The binder covers the exposed face of a β-sheet, together with the loops along its edge, on a ferroxidase from core chlorophytes. It is a minibinder of 77 residues that lays two helices across this surface. Nothing here has been measured: all structures and all effects on binding are computed.

Target sequence: MPALRAPHHLKFKRGFSEDLRVVSSSLTENDYHHVADATMEVMAEKLEAYVEESDVDGGDVEYSQGVLTVKLGPKGTFVVNKQTPNRQIWLSSPVSGPFRFDYEGGRWRYSRDHRDLLLLLQEEIGGLVGRPLQLE

Starting binder sequence: QVSLRDLLSDAEIRQFRRMFDELRELIDRIRRRRREGGGNDEDIEEFINMFAFFLFVMRRMFGDRDDFRWVLRELLQ

Predicted structure:
């Protein structure tokens, strides 16, 4: 069942770079929830294990209702939130500030500099904790 | 009087400043569009959503604390 229907084909209209916003806005709400929930759940699972294994002082990871909260004690708190009306994922980072990510080609990217959500968290959280983090 | 630095780490203060700067930039953009004869409900909705996200982030950062309301009052001074 999961491999038989790839919603990505319906989301991507080929065109020039100006049409990327149109592709993002073309996601149905169900398609958005499918890809966004998959991303959030992978992040939550891996960050929960990472924070526990790293024994981070004041560390805590909570995921519910489309909101992922990663507390790193005095190093700060990351908040990742689904924004369904915009078909986006929003991030508040204590390192680099707020981001609004769009779904493009199977990845969540910031339109201004193309930074990838998972790579950003991997680099920043890994750097703050001092241990390698793999979010994929 | 208790300062924000007594309650928030440097990282938390920077996070707050960046989010506040984003809100300020949005307000400035809305004001510019209104002066130019533009502006619409979509601009206002974007501000409302960003402001709501900002408050939500603050609640996650210190919302379980007994002093959450006091912290908010200090931020609004």
């Amino acid at each position: 069942m999961p491999a038989l229907r790839a919603p990505h084909h319906l989301k991507f209209k080929r065109g020039f770079s100006e049409d990327l916003r149109v592709v993002s806005s073309s996601l149905t709400e169900n398609d958005y929830h499918h890809v966004a929930d998959a991303t959030m759940e992978v992040m939550a699972e891996k960050l929960e294990a990472y924070v526990e294994e790293s024994d981070v002082d004041g560390g805590d990871v909570e995921y519910s209702q489309g909101v992922l909260t990663v507390k790193l004690g005095p190093k700060g708190t990351f908040v990742v939130n689904k924004q369904t009306p915009n078909r986006q994922i929003w991030l508040s980072s204590p390192v680099s500030g707020p981001f609004r990510f769009d779904y493009e080609g199977g990845r969540w990217r910031y339109s201004r500099d193309h930074r990838d959500l998972l790579l950003l968290l991997q680099e920043e959280i890994g750097g703050l904790v001092g241990r390698p983090l793999q979010l994929e | 009087q208790v300062s924000l630095r007594d309650l928030l780490s440097d990282a938390e203060i920077r996070q707050f400043r960046r989010m506040f700067d984003e809100l300020r930039e949005l307000i400035d953009r809305i004001r510019r569009r209104r002066r130019e004869g533009g502006g619409n409900d979509e601009d206002i909705e974007e501000f409302i959503n960003m402001f709501a996200f900002f408050l939500f982030v603050m609640r996650r950062m210190f919302g379980d604390r007994d002093d959450f309301r006091w912290v908010l009052r200090e931020l609004l001074q």

At the start, binder helix 2 lies on the sheet, with N49, M50 and F53 around target W90, and F56, V57, R60 and M61 spread over target V67, V79 and T77. Helix 1 follows the target loop from S93 to G97 through Q15 and R18. Binder E22 and E46 form salt bridges with target R100. Each round modifies the best design so far, called the parent sequence, and is compared with it.

The first round replaces R with N at position 60, and predicted affinity is about the same. On helix 2, the arginine rests against target V67, whereas the asparagine hydrogen bonds to target T69. One interaction may simply compensate for the other. The parent sequence keeps R60.

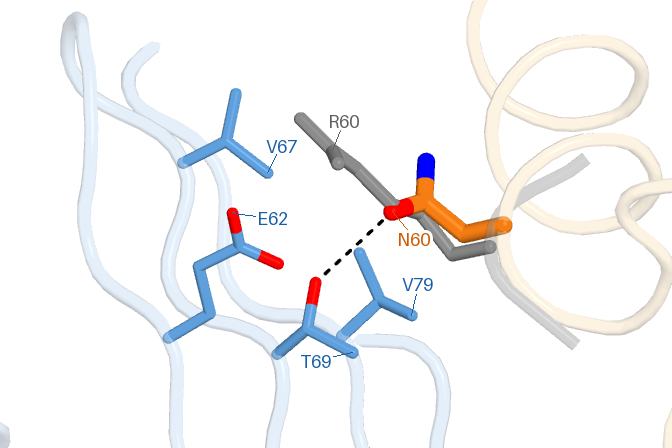
R to N at position 60, with the old side chain gray, the new one orange, and target E62, V67, T69 and V79 blue. Each close-up shows one of several predicted models, with close polar atoms joined by dashes; the discussion ignores those that don't recur across predictions.

R to M at position 60 is computed to be neutral. Methionine gives up the contact with target V67 and only grazes T69, K71 and V79. This suggests that the starting design does not depend on a positive charge here. The replacement is not kept.

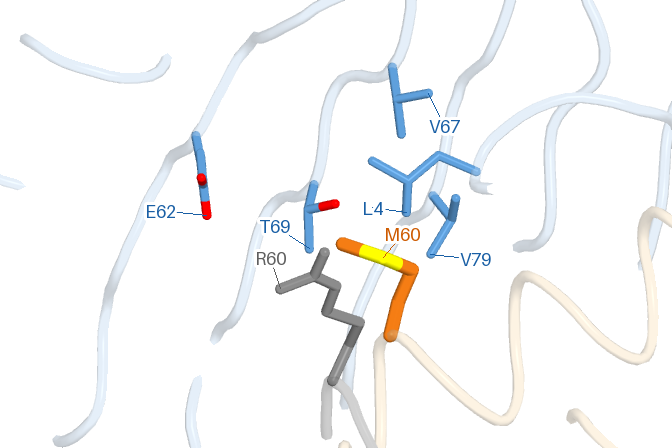
R to M at position 60, with target L4, E62, V67, T69 and V79.

M to E at position 61 is expected to reduce affinity. The methionine, near the end of helix 2, lies against target T77, and the variant cannot be placed reliably on the target. A likely reason is the cost of partly burying a carboxylate where a nonpolar side chain fits. M61 stays.

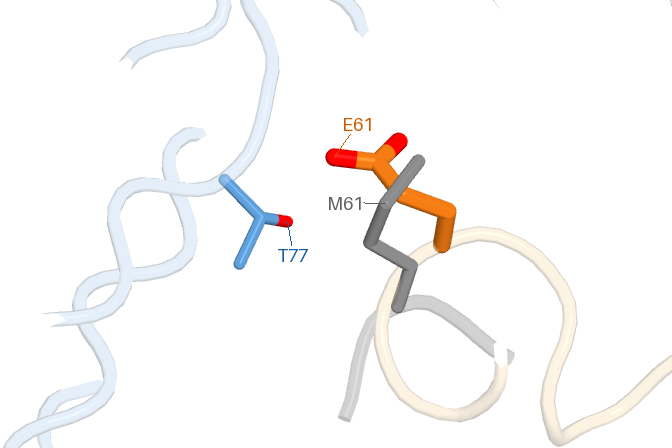
M to E at position 61, with target T77.

With D to A at position 21, predicted affinity is higher. Neither residue at this helix 1 site keeps a contact with the target, but nearby binder M19 now meets target S92. Alanine favors helices more than aspartate does, so the benefit may come from a steadier helix 1. This variant becomes the parent sequence.

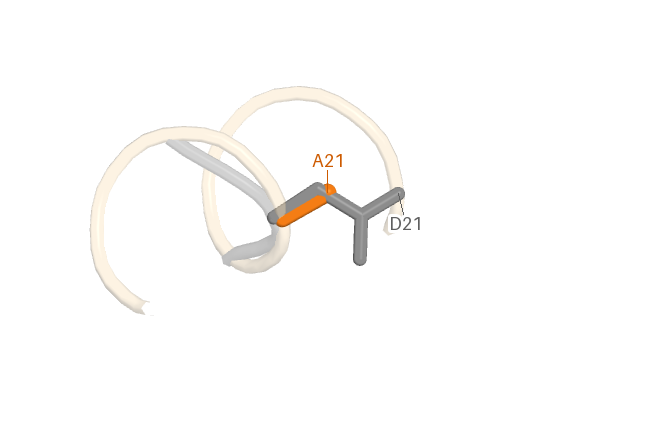
D to A at position 21, with no target residue near enough to draw.

Next comes E to D at position 42, which leaves predicted affinity essentially unchanged. This helix 2 position has no lasting contact with the target in either form, and the charge is conserved. Elsewhere, binder E22 loses its packing against target P98, at no evident cost. E42 is retained.

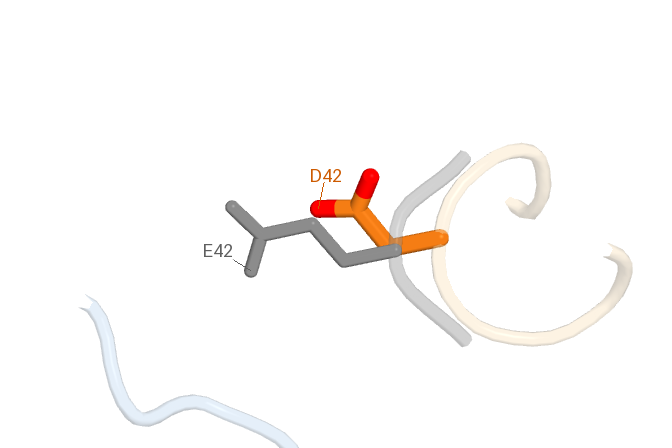
E to D at position 42, with no target residue within drawing range.

Combining Q to L at position 15 with E to A at position 46 is computed to be strongly unfavorable. In the parent sequence, Q15 hydrogen bonds to target S92 and the backbone of T77 while lying against S93 and P94, and E46 pairs with target R100. Leucine and alanine side chains can supply none of these polar interactions, and the variant has no dependable binding pose. Either replacement or both could be responsible, and both are dropped.

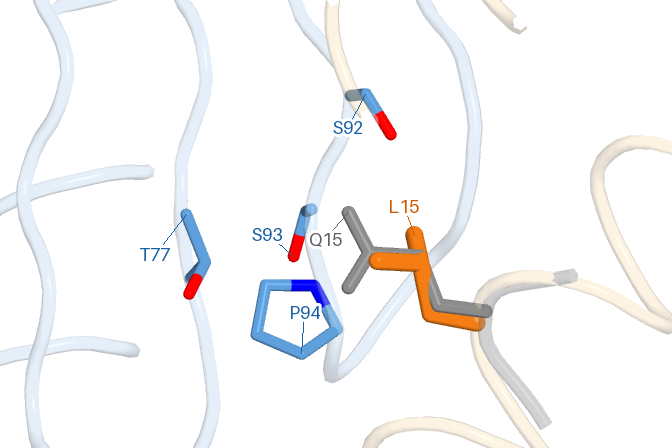
Q to L at position 15, with the variant laid onto the earlier design's pose beside target T77, S92, S93 and P94.

The following round pairs R to L at position 29 with N to R at position 49, and predicted affinity holds level. L29 removes a positive charge from the vicinity of target R112 and makes no steady contact itself. Where N49 only brushes target N86 and W90, R49 lies against P85 and W90 and hydrogen bonds to N86. These changes look helpful, so the contacts do not explain the flat result. Neither is carried forward.

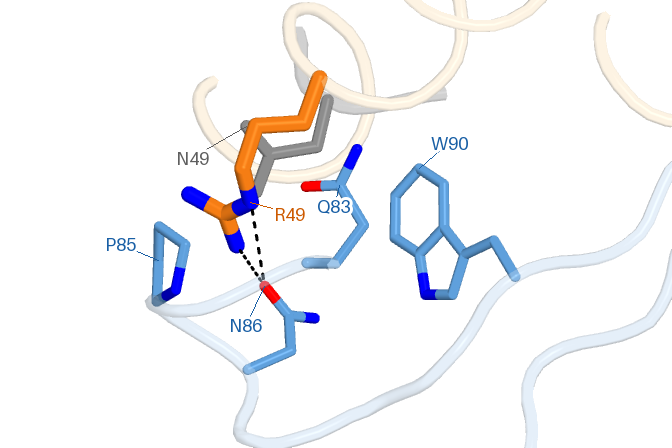
N to R at position 49, with target Q83, P85, N86 and W90.

R to E at position 18 is expected to have little effect on affinity. The arginine's hydrogen bond to the backbone of target V95 disappears, and the glutamate settles against target P98. Meanwhile, binder R14 gains a hydrogen bond to the backbone of target P94. A neighboring arginine thus appears able to take over the hold on this loop. The parent sequence stays as it is.

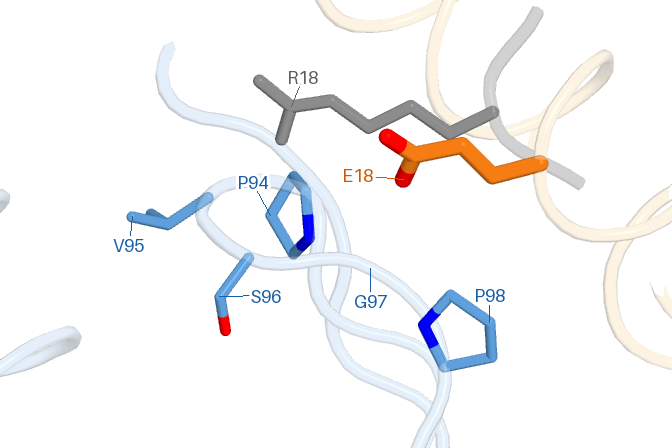
R to E at position 18, with target P94, V95, S96, G97 and P98.

When F to Q at position 53 is joined by F to W at position 56, predicted affinity is far lower. F53 sits in the middle of the sheet against target N81, W90, L91 and S92, and F56 covers target V67 and V79. No trustworthy pose emerges for the variant. Glutamine may leave the central patch poorly covered, and tryptophan may be too bulky over the valines, but this round cannot separate the effects. Both are discarded.

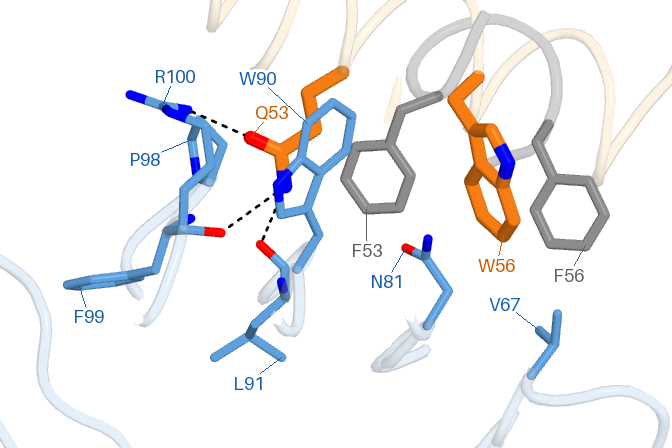
F to Q at position 53 and F to W at position 56, with target residues including V67, N81, W90 and L91.

F to M at position 20 is computed to be favorable. Neither side chain on helix 1 engages the target consistently, so the contacts offer no explanation. The more flexible methionine might fit better within the binder itself. M20 joins A21 in the parent sequence.

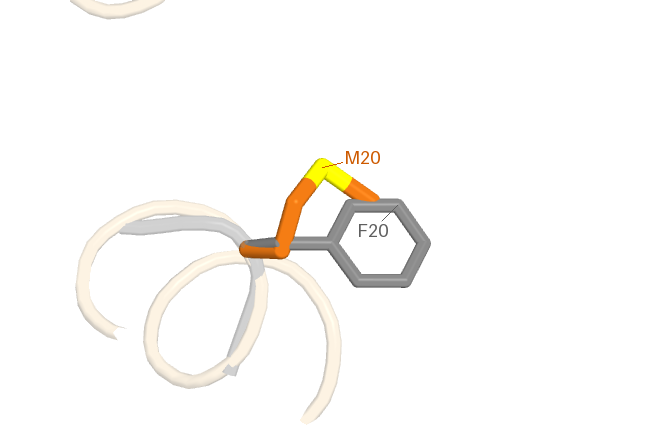
F to M at position 20, with the old binder laid onto the new pose and no target residue close enough to show.

F to V at position 62 is expected to reduce affinity. Although neither binder residue has a stable target contact, the pose moves, separating binder R18 from target G97 and binder M19 from target S92. Valine is smaller and less suited to a helix, so it may weaken the structure that supports the interface. The binder keeps F62.

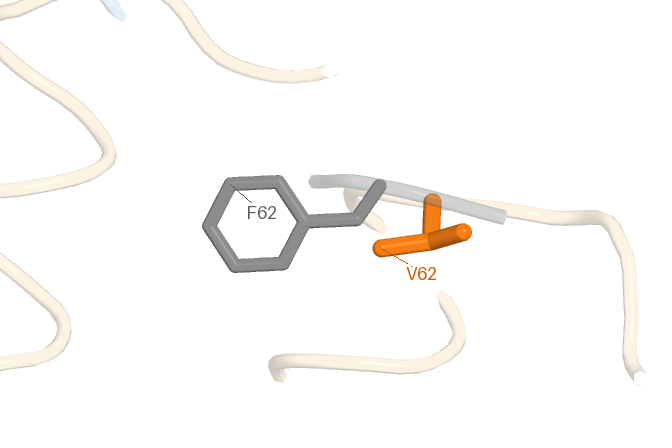
F to V at binder position 62, with no target residue near enough to draw.

Predicted affinity is lower for R to I at position 60. In the current parent sequence, the arginine forms a salt bridge with target E62, hydrogen bonds to T69 and lies along T69 and V79, though close to the like charge of K71. Isoleucine retains only V79, and binder M19 leaves target S92. Since asparagine and methionine are tolerated in the starting design, the arginine may matter more in this later one, or a β-branched side chain may fit poorly. R60 remains.

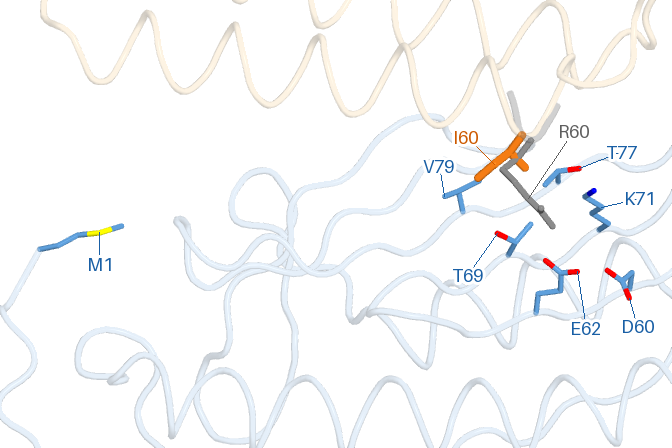
R to I at binder position 60, with target residues including E62, T69, K71, T77 and V79.

M to L at position 50 is computed to be unfavorable. Methionine reaches from helix 2 to both W90 and R100 of the target, while leucine touches only W90. The binder also shifts, and its M19 loses target S92. A slender, unbranched chain probably suits this space better, and M50 is kept.

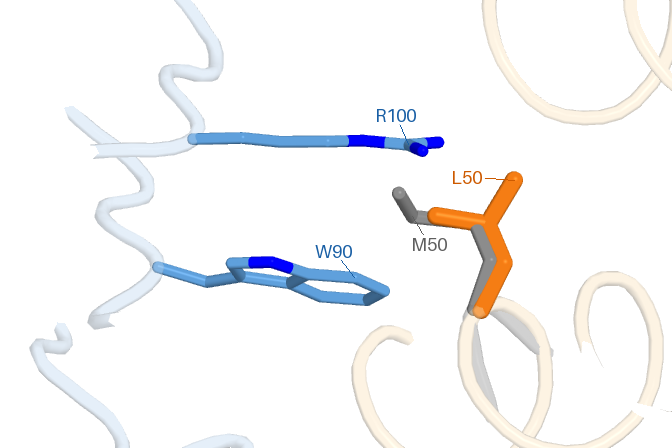
M to L at position 50, with target W90 and R100.

Together, Q to L at position 15 and E to M at position 46 are expected to reduce affinity sharply. The hydrogen bonds from Q15 to target T77 and S92 are gone, as is the salt bridge from E46 to target R100. In an altered pose, L15 meets target G97 and M46 meets target W90. Binder R18 gains a hydrogen bond to the backbone of target S96, but binder M19 and E22 lose their packing. Nonpolar contact seems a poor substitute for the polar interactions, although the share of each replacement is unresolved. Neither is adopted.

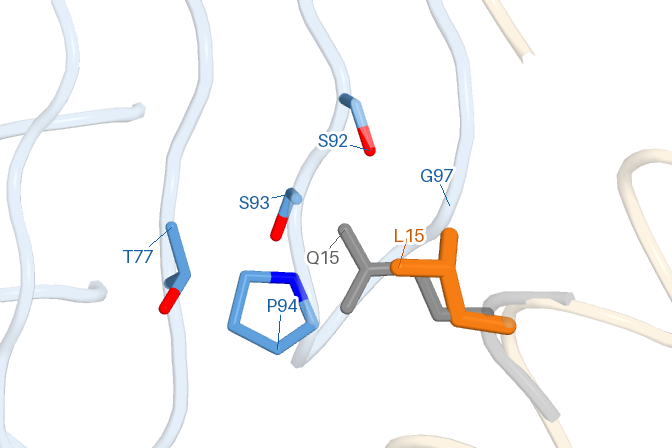
Q to L at position 15, with target T77, S92, S93, P94 and G97.

N to L at position 49 is expected to enhance affinity. Asparagine contacts target W90 alone, whereas leucine spans W90 and P85, whose rings offer a good surface for a nonpolar side chain. Arginine reaches these same residues in an earlier paired round without a gain, so the hydrophobic character of leucine may count for more than reach. L49 enters the parent sequence.

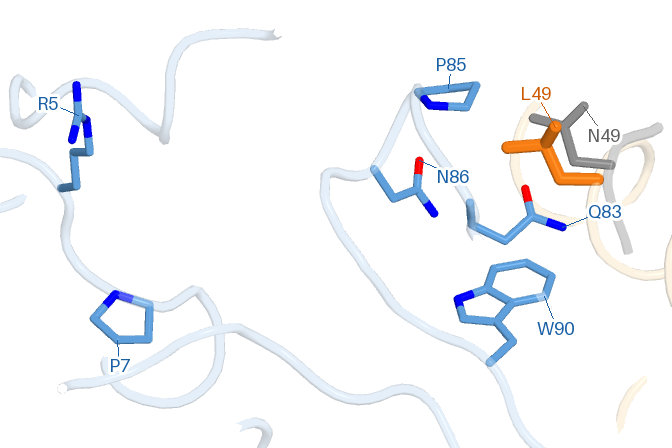
N to L at position 49, with target R5, P7, Q83, P85, N86 and W90.

F to V at position 62, now made in the parent sequence carrying L49, gives lower predicted affinity. The position still lacks a steady target contact. Binder M19 gains target P98, while binder R60 comes away from target V79. The same outcome in two backgrounds supports a structural role for binder F62, which is retained.

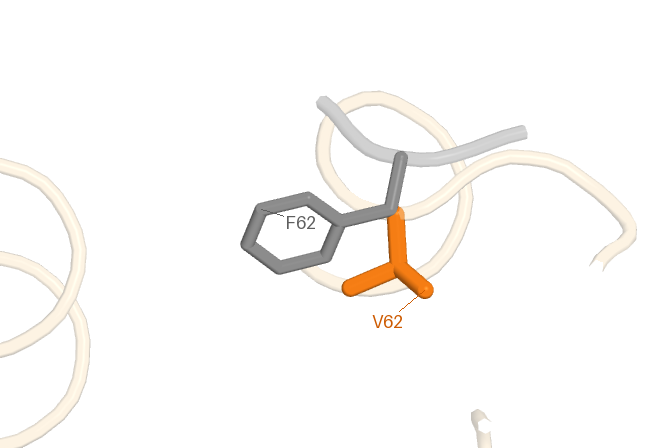
F to V at binder position 62, with no target residue within drawing range.

A round with E to D at position 42 and M to T at position 50 is computed to be unfavorable. Position 42 stays out of contact. T50 keeps the methionine's contact with target W90 and adds a hydrogen bond to target R100, which binder E46 now also leans on, so the contacts alone do not account for the loss. Because D42 by itself is neutral in an earlier parent sequence, threonine is the likelier cause, perhaps through its small size and weak helix preference. Both are set aside.

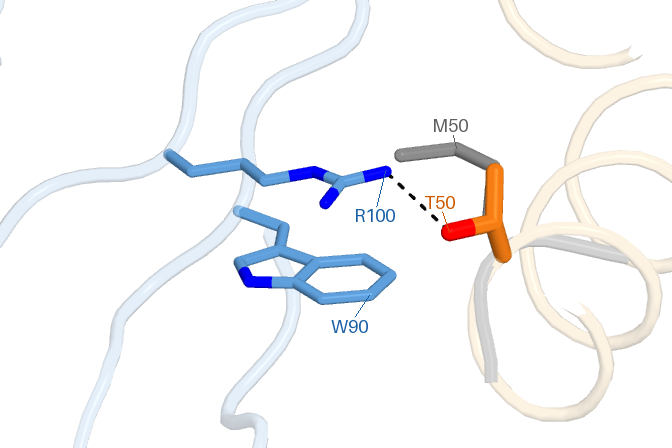
M to T at position 50, with target W90 and R100.

With A to I at position 11 and F to I at position 56, predicted affinity is higher. On helix 1, A11 hardly reaches target P94, while I11 nestles against both P94 and K75. On helix 2, F56 has no persistent target contact in this parent sequence, and I56 meets target V67. Binder M19 trades target S92 for P98, and binder R60 gains target V67. Both isoleucines add nonpolar contact, and either or both may supply the benefit. The pair is kept.

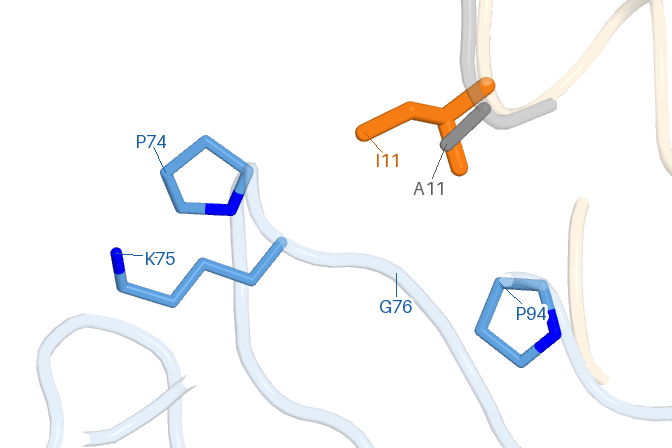
A to I at position 11, with target P74, K75, G76 and P94.

The best design overall carries I11, M20, A21, L49 and I56. Its predicted affinity is far higher than that of the starting binder, and its interface is modelled with confidence.

Final binder sequence: QVSLRDLLSDIEIRQFRRMMAELRELIDRIRRRRREGGGNDEDIEEFILMFAFFLIVMRRMFGDRDDFRWVLRELLQ

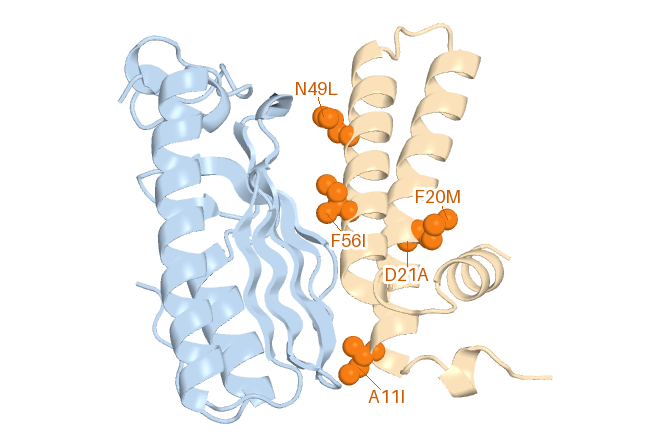
The whole final complex, with the target pale blue, the binder pale orange, and side chains that differ from the start as orange spheres.

Against this target, the predictions favor a nonpolar helix face over the sheet. Binder F53 occupies the center by target W90, L91 and S92, with leucine at position 49 bridging target P85 and W90 and a flexible methionine at position 50 beside it. Aliphatic I56 and V57 cover target V67 and V79, while I11 and M19 on the other helix meet target P94 and P98.

Around this patch, the favored designs keep polar partners: Q15 for hydrogen bonds to target T77 and S92, and acidic E22 and E46 for target R100. At the edge, binder R60 hydrogen bonds to target T69 and binder D64 pairs with target K71, while positions 18 and 42 tolerate the single replacements tried. Away from the interface, the predictions prefer binder M20, A21 and F62, probably for their effect on the fold. They argue against making positions 15 and 46 nonpolar together, combining Q53 with W56, or placing leucine or threonine at 50, isoleucine at 60, glutamate at 61 or valine at 62.